# Shaping a nanobody interface against a halobacterial DUF3006 protein

The target is a DUF3006 domain-containing protein from Halobacteria, and the sequence used may represent a single domain of it. The binding site combines a helical stretch near the C-terminus with neighbouring strands and loops, where exposed hydrophobic side chains lie among many charged ones.

Target sequence: MSDGTYTATVDRIEEGIAVCLLESEGEVIDERRLDAGELPDDCGEGTVLEIELRNDEVVALTPDRGESERRRERAQSRFDRLSRRPDEER

Starting nanobody: QVQLVEYGGGSVQAGGYLRLSCVASGSTSRINARGWYRQAPGKERELVASIARDGSTNYADSVKGRFTISRDNAKNTVYLQMNSLKPEDTAVYYCAALWGPFGDEVYWGQGTQVTVSS

In silico complex, binder last:
């Protein structure tokens, strides 16, 4: 992977290992496996991070709490809109 | 990109319990959130419970305290534990998944029948 900063999502945490999915332009392009203890506070499963890579290694992790909340709110709004038929009024 | 299959439906007496499961396959790493809906004949489909990627949950008022949504990410499975069942809970229950980083695509299971008799 090229050096730089990437948006990532914590996909899952299993047996102390966090699997982070790196994204570019809305697509998952790679993954990194990290010791879960190295995650920033409050960065559990489903949260968004900025990951800095240097020489194909993770050198920094920064939580993006705003984007995490925006993604969660968008999903809930979608579920709410799917709860009823679009128009049953006469 | 994702297929969902529900299990665990059936018939039960009022006051009883059932546990539904919904197994996902395909591009499951792109699942944004999971939910359960139900639809009784002649009624609108309603959201019963949802679980976001971060584990946060929401419930319809009609099921709070009786139903619990949970998940096992290693098995790509979401569950609905239904306790203290009432005849009014009779419906086809559908699993749904929101897919993509923004949850723009929706995938549905085929549904499983739950019947609660007096």
């Amino acid at each position: 992977m090229s050096d730089g900063t990437y948006t990532a999502t914590v996909d899952r945490i299993e047996e102390g290992i966090a699997v982070c999915l790196l994204e570019s332009e809305g697509e998952v392009i790679d993954e990194r496996r990290l010791d879960a203890g190295e995650l920033p506070d409050d960065c559990g499963e489903g949260t968004v991070l900025e990951i800095e890579l240097r020489n194909d290694e993770v050198v920094a992790l920064t939580p993006d709490r705003g984007e995490s909340e925006r993604r969660r709110e968008r999903a809930q709004s979608r579920f709410d809109r799917l709860s009823r038929r679009p128009d049953e009024e006469r | 990109q994702v297929q969902l299959v529900e299990y665990g439906g059936g018939s039960v007496q009022a006051g009883g319990y059932l546990r539904l499961s919904c197994v996902a396959s395909g591009s499951t790493s792109r699942i944004n959130a999971r939910g359960w809906y139900r639809q009784a004949p002649g009624k609108e489909r309603e959201l019963v419970a949802s679980i976001a990627r971060d584990g946060s949950t929401n419930y319809a008022d009609s099921v709070k305290g009786r139903f619990t949504i949970s998940r096992d990410n290693a098995k790509n499975t979401v569950y609905l534990q239904m306790n203290s069942l009432k005849p009014e809970d009779t419906a086809v229950y559908y699993c749904a998944a929101l897919w993509g980083p923004f949850g723009d695509e929706v995938y549905w299971g085929q549904g499983t029948q739950v019947t609660v008799s007096s």

All structures and effects described here come from computational prediction rather than measurement. Residues are numbered sequentially along each chain, not by an antibody scheme. Each design is made from, and compared with, the best one so far, called the template.

## Around target F79 and L82

The R34F substitution in CDR1 leaves predicted binding about the same and is not retained. Arginine and phenylalanine both merely graze target F79, so the ring apparently finds little to stack against. A new contact between binder F102 and target R71 brings no evident advantage.

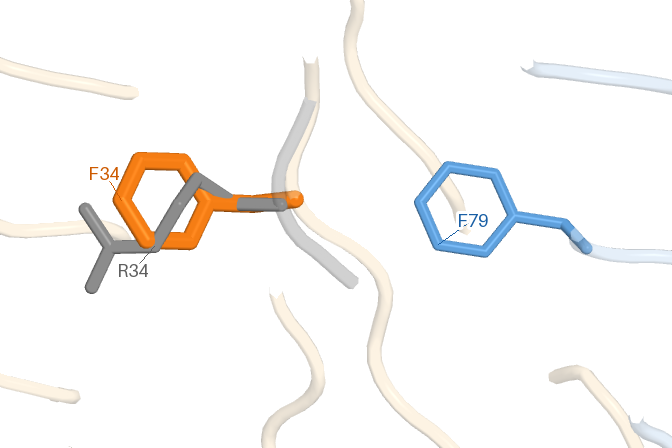
R34F beside target F79, with the old side chain in gray, the new one in orange and the target's residues in blue. Throughout, dashed lines are the polar contacts of just the one model drawn; the text goes by what most predictions agree on, which may be fewer bonds.

In CDR3, V106Y is expected to hurt. Valine rests against target L82, as do binder framework residues Y37 and W108, whereas the tyrosine cannot be placed reliably. A large ring may fit poorly in this shared hydrophobic patch.

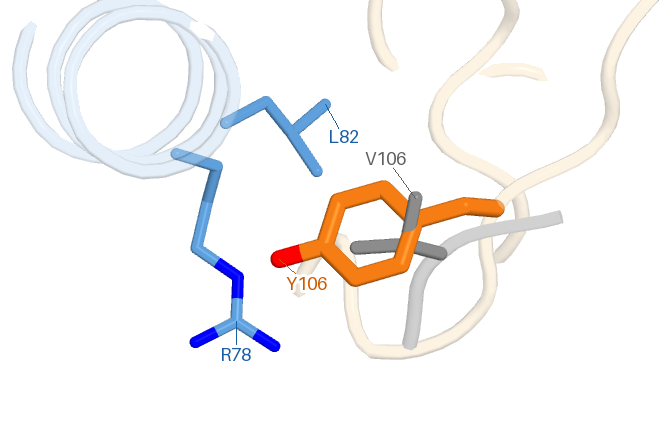
V106Y with target R78 and L82.

A33K, in CDR1, comes out behind in the prediction. The alanine methyl group lies against target F79, but the lysine's position is uncertain. A long, charged side chain is plausibly ill suited to such close quarters with the ring.

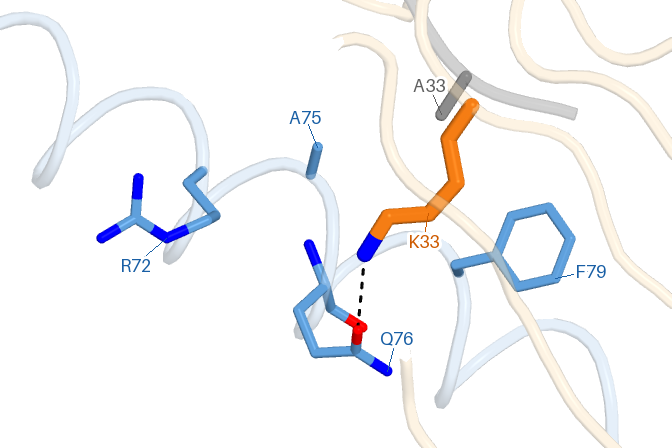
A33K among target R72, A75, Q76 and F79.

## Along the target helix

G103Q, in CDR3, performs much like the template in silico and is set aside. Glycine only brushes target R78, while glutamine hydrogen-bonds to the backbone of target R71 and A75 and lies against R74 and A75. These gains may be offset elsewhere, since binder E44 loses target R85 and binder F102 loses target R74.

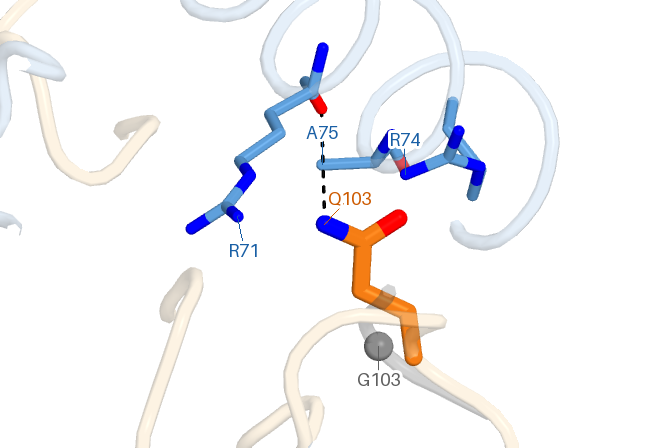
G103Q with target R71, R74 and A75.

The CDR2 substitution N58S also makes little predicted difference and is not kept. Asparagine hydrogen-bonds to target Q76, which the shorter serine scarcely reaches, and binder R30 loses its salt bridge to target E27. The framework may compensate: binder E44 gains contact with target R84 and P86, and binder R45 forms a backbone hydrogen bond with target R84.

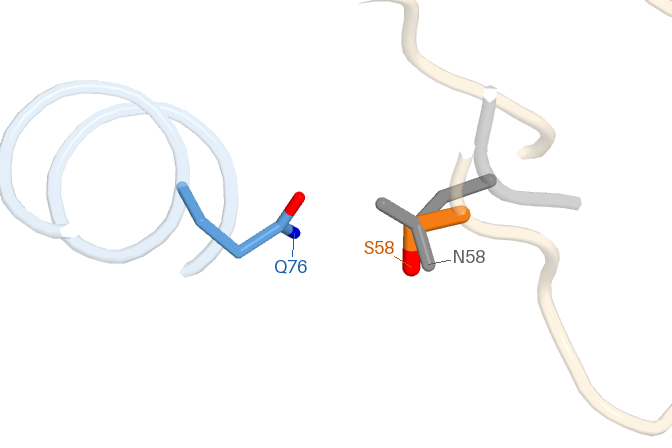
N58S beside target Q76.

Combining R34M in CDR1 with F102L in CDR3 comes out level in the prediction, leaving the template unchanged. Methionine stays at the margin of target F79, and leucine takes over phenylalanine's contact with target R74, suggesting that this contact needs no ring. Binder P101 gains target E23, while binder E44 loses target R85.

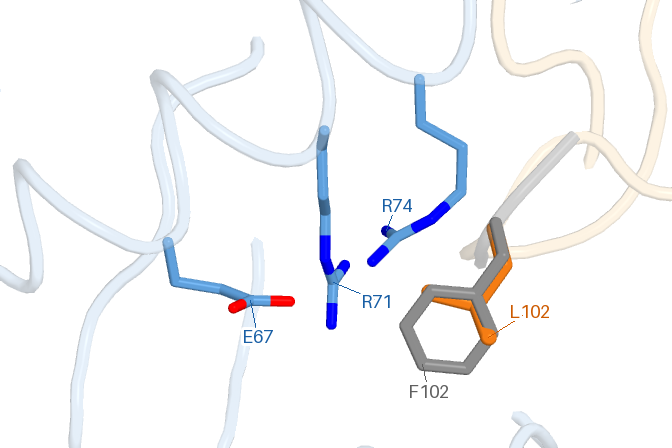
F102L with target E67, R71 and R74.

With D54Y in CDR2, the nanobody is predicted to bind more weakly. Aspartate forms a salt bridge with target R72, which neutral tyrosine cannot replace. Lost charge pairing is a reasonable explanation, although the tyrosine's own contacts remain unresolved.

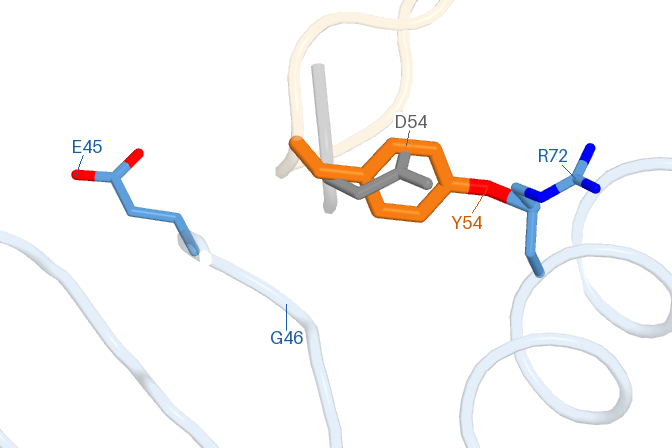
D54Y near target E45, G46 and R72.

The design carrying R34T and V106A underperforms in silico, and neither new side chain has a dependable placement. In the template, R34 hardly meets target F79, whereas V106 sits against target L82. Trimming that hydrophobic contact may be the cause, but the substitutions are not tested separately.

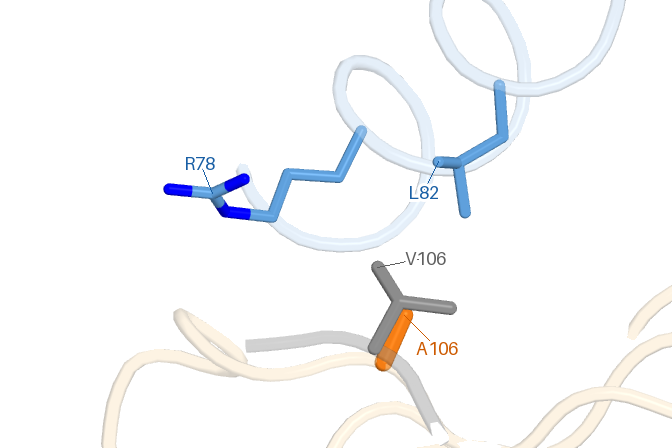
V106A with target R78 and L82.

## The strand and loop around target V28

R30M, in CDR1, is predicted to bind more tightly and becomes the template. Arginine makes a salt bridge with target E27 and a hydrogen bond to the backbone of target G26; methionine exchanges these for packing against target V28. Its flexible, nonpolar chain probably suits the valine surface. Changes in CDR3 may contribute too, as binder P101 meets target E23, binder F102 reaches target R71, and binder D104 forms a salt bridge with target R74.

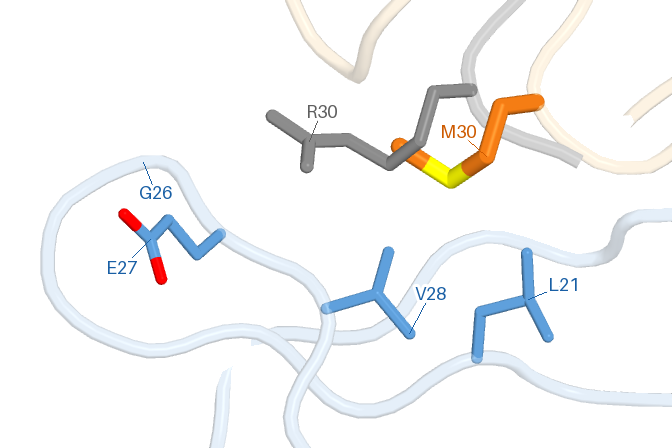
R30M with target L21, G26, E27 and V28.

Together, M30V and F102Y come out behind this new template in the prediction. Valine still touches target V28, and tyrosine keeps target R71 and R74 while adding G26. The contacts do not explain the decline, and neither substitution can be singled out.

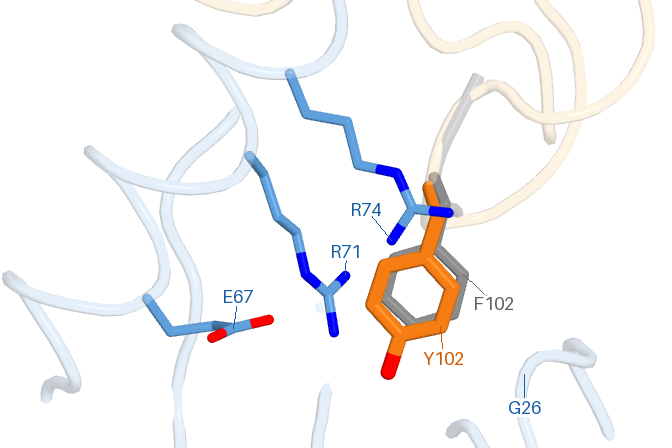
F102Y among target G26, E67, R71 and R74.

F102G alone is expected to hurt. Phenylalanine lies against target R71 and R74, but glycine retains only a faint contact with R74. Arginine side chains offer packing surface as well as charge, and leaving it uncovered probably costs more than binder M30 gains by reaching target E27.

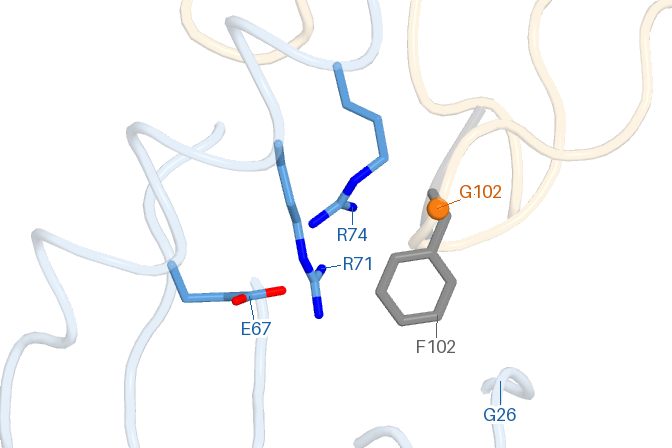
F102G with target G26, E67, R71 and R74.

At the adjacent CDR3 position, P101L has no clear effect on predicted binding and is not adopted. Leucine preserves proline's contacts with target E23 and G26 and extends to E27, while binder F102 loses target R71. The changes may roughly cancel.

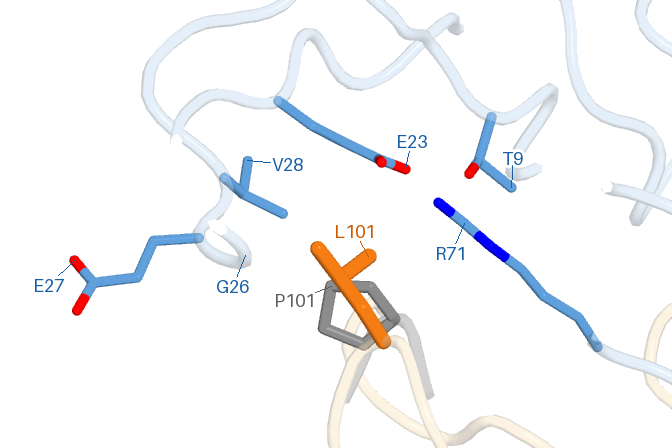
P101L among target T9, E23, G26, E27, V28 and R71.

## The helix arginines and target F79

Pairing D54Q in CDR2 with D104E in CDR3 is predicted to weaken binding greatly. In the template, D54 forms a salt bridge with target R72, while D104 pairs with target R74 and hydrogen-bonds through its backbone to target R78. Neither replacement is modelled with confidence. Removing one charge and moving the other outward could disrupt this pairing, though their individual shares are unknown.

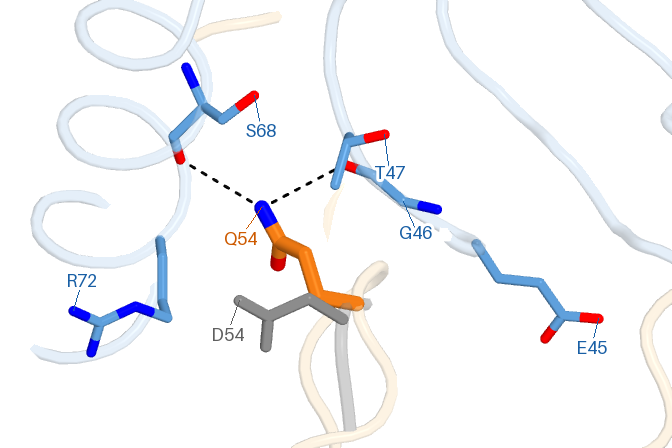
D54Q near target E45, G46, T47, S68 and R72.

R34W underperforms the template in silico. Like arginine, tryptophan only skims target F79, but the salt bridge from the binder's own framework R71 to target E45 disappears. Since phenylalanine and methionine appear tolerated in earlier designs, the larger indole may disturb the interface indirectly.

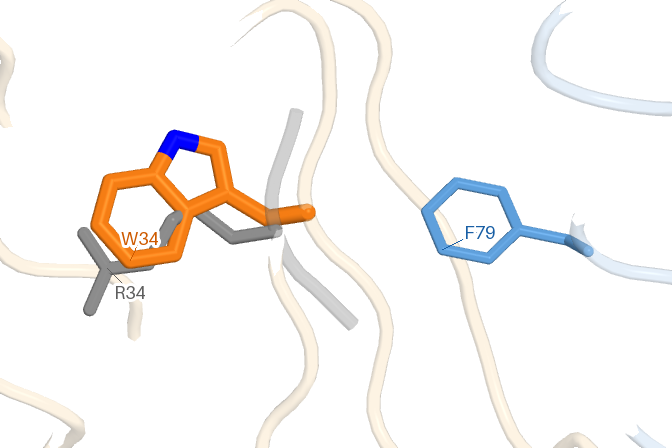
R34W beside target F79.

S50Y in CDR2 and L98R in CDR3 jointly come out far behind in the prediction. Serine hydrogen-bonds to target Q76 and touches F79, while leucine nestles among target A75, R78 and F79; the replacements have no reliable arrangement. Tyrosine could crowd the target's ring, arginine could bring positive charge too near target R78, or both could happen.

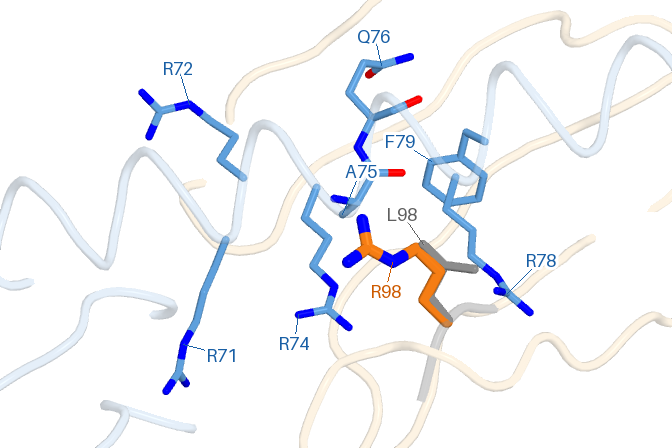
L98R, with the variant laid onto the earlier design's pose, among target R71, R72, R74, A75, Q76, R78 and F79.

G35F, in CDR1, is expected to hurt severely. Glycine makes only glancing contact with target F79, and the phenylalanine cannot be positioned with confidence. The absence of a side chain here probably leaves room for the target's ring, so a residue with little contact can still matter.

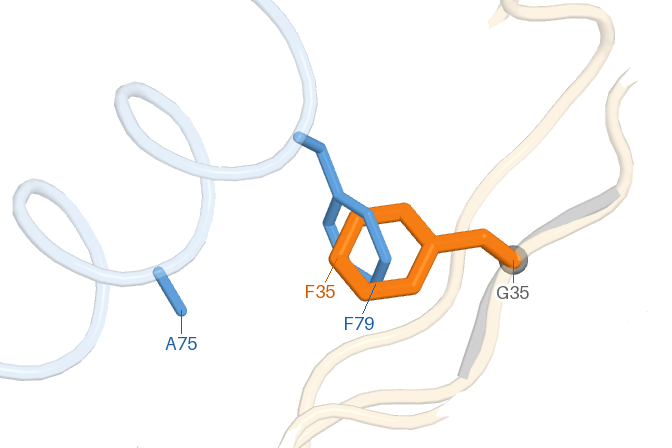
G35F, with the variant laid onto the earlier design's pose, beside target A75 and F79.

## CDR2 between the helix and target D11

The design combining A52Y in CDR2 with F102L outperforms the template in silico, and both substitutions are carried forward. Alanine scarcely reaches target R72, whereas tyrosine spreads across target R71, R72 and A75. Leucine keeps phenylalanine's contacts with target R71 and R74. The broader packing of the tyrosine is a plausible source of the gain, but no design isolates it, so the credit belongs to the pair.

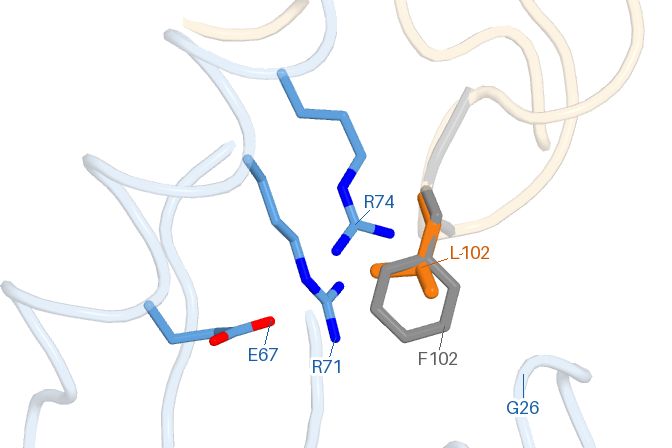
F102L with target G26, E67, R71 and R74.

With N32D in CDR1 and Y52N in CDR2, the nanobody is predicted to bind far more weakly. Asparagine at 52 keeps target R72 but gives up R71 and A75, and binder L102 loses its packing against target R71 and R74. Position 32 stays peripheral, brushing target A75 before and both R71 and A75 afterwards. Reduced coverage of the helix may explain the loss, although the new aspartate could also contribute.

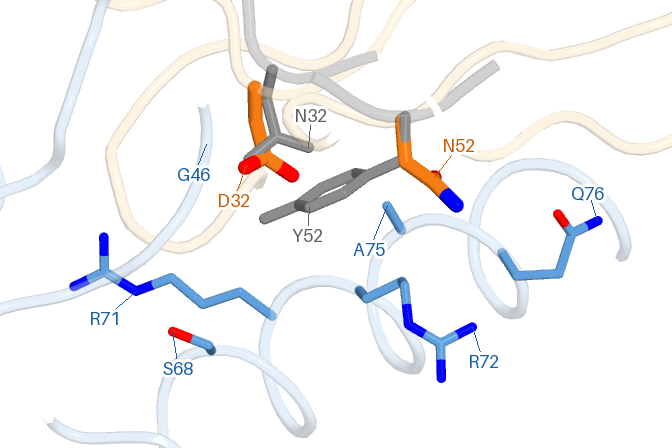
Y52N and N32D with target G46, S68, R71, R72, A75 and Q76.

The conservative CDR2 substitution R53K is expected to help and is retained. Both side chains form a salt bridge with target D11 and touch G46, but lysine gives up target T9 and packs against D11 itself. The smaller charged group may fit more comfortably beside the aspartate.

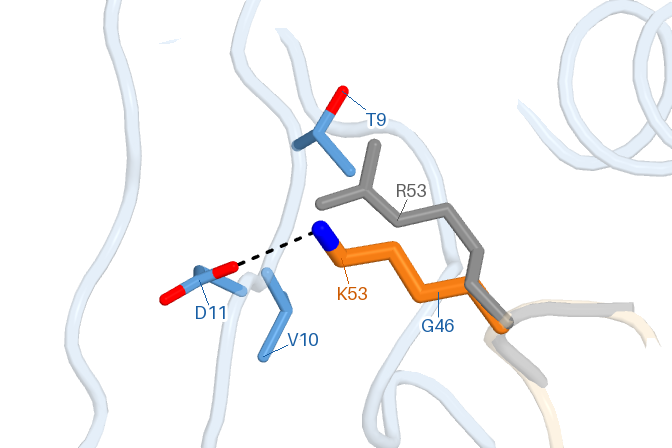
R53K with target T9, V10, D11 and G46.

## The interface as a whole

The best design carries R30M, A52Y, R53K and F102L. It comes out far ahead of the starting nanobody in the prediction, and its interface is modelled with confidence.

Final nanobody: QVQLVEYGGGSVQAGGYLRLSCVASGSTSMINARGWYRQAPGKERELVASIYKDGSTNYADSVKGRFTISRDNAKNTVYLQMNSLKPEDTAVYYCAALWGPLGDEVYWGQGTQVTVSS

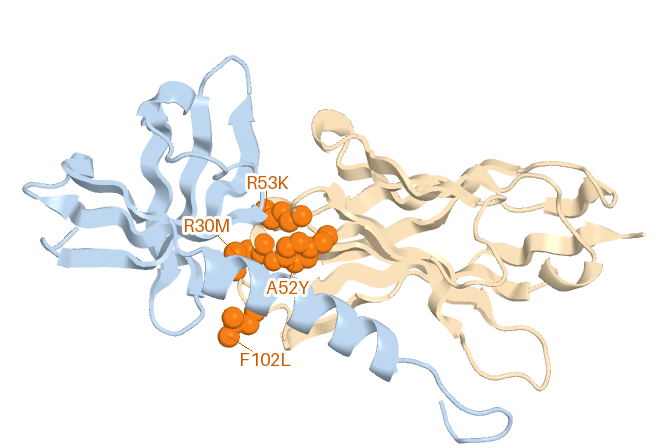
The final complex, with the target in pale blue, the binder in pale orange and the side chains that differ from the start as orange spheres.

The predictions favor a close hydrophobic fit around target F79 and L82. Binder A33, Y37, L47, S50 and L98 surround the phenylalanine, with G35 apparently leaving space for it, while binder Y37, V106 and W108 meet the leucine. Binder S50 and N58 hydrogen-bond to target Q76, although the N58 bond appears dispensable.

Along the helix, the favored designs cover the target's arginines with a tyrosine at binder position 52 and a leucine or phenylalanine at 102, and pair binder D104 with target R74. Binder D54 also seems worth keeping, since both designs that replace it fall behind, even though its salt bridge is not among the final contacts. Toward the strands, the predictions prefer methionine at binder position 30 against target V28, and lysine at 53 against target D11.

On the binder, they disfavor bulky side chains at 33 and 35, tryptophan at 34, tyrosine at 106 and glycine at 102. Paired substitutions also caution, less specifically, against enlarging S50, charging L98, lengthening D104 or shrinking Y52 and V106. Overall, the predictions favor keeping the pocket for target F79 uncrowded while extending packing and preserving charge pairs around it.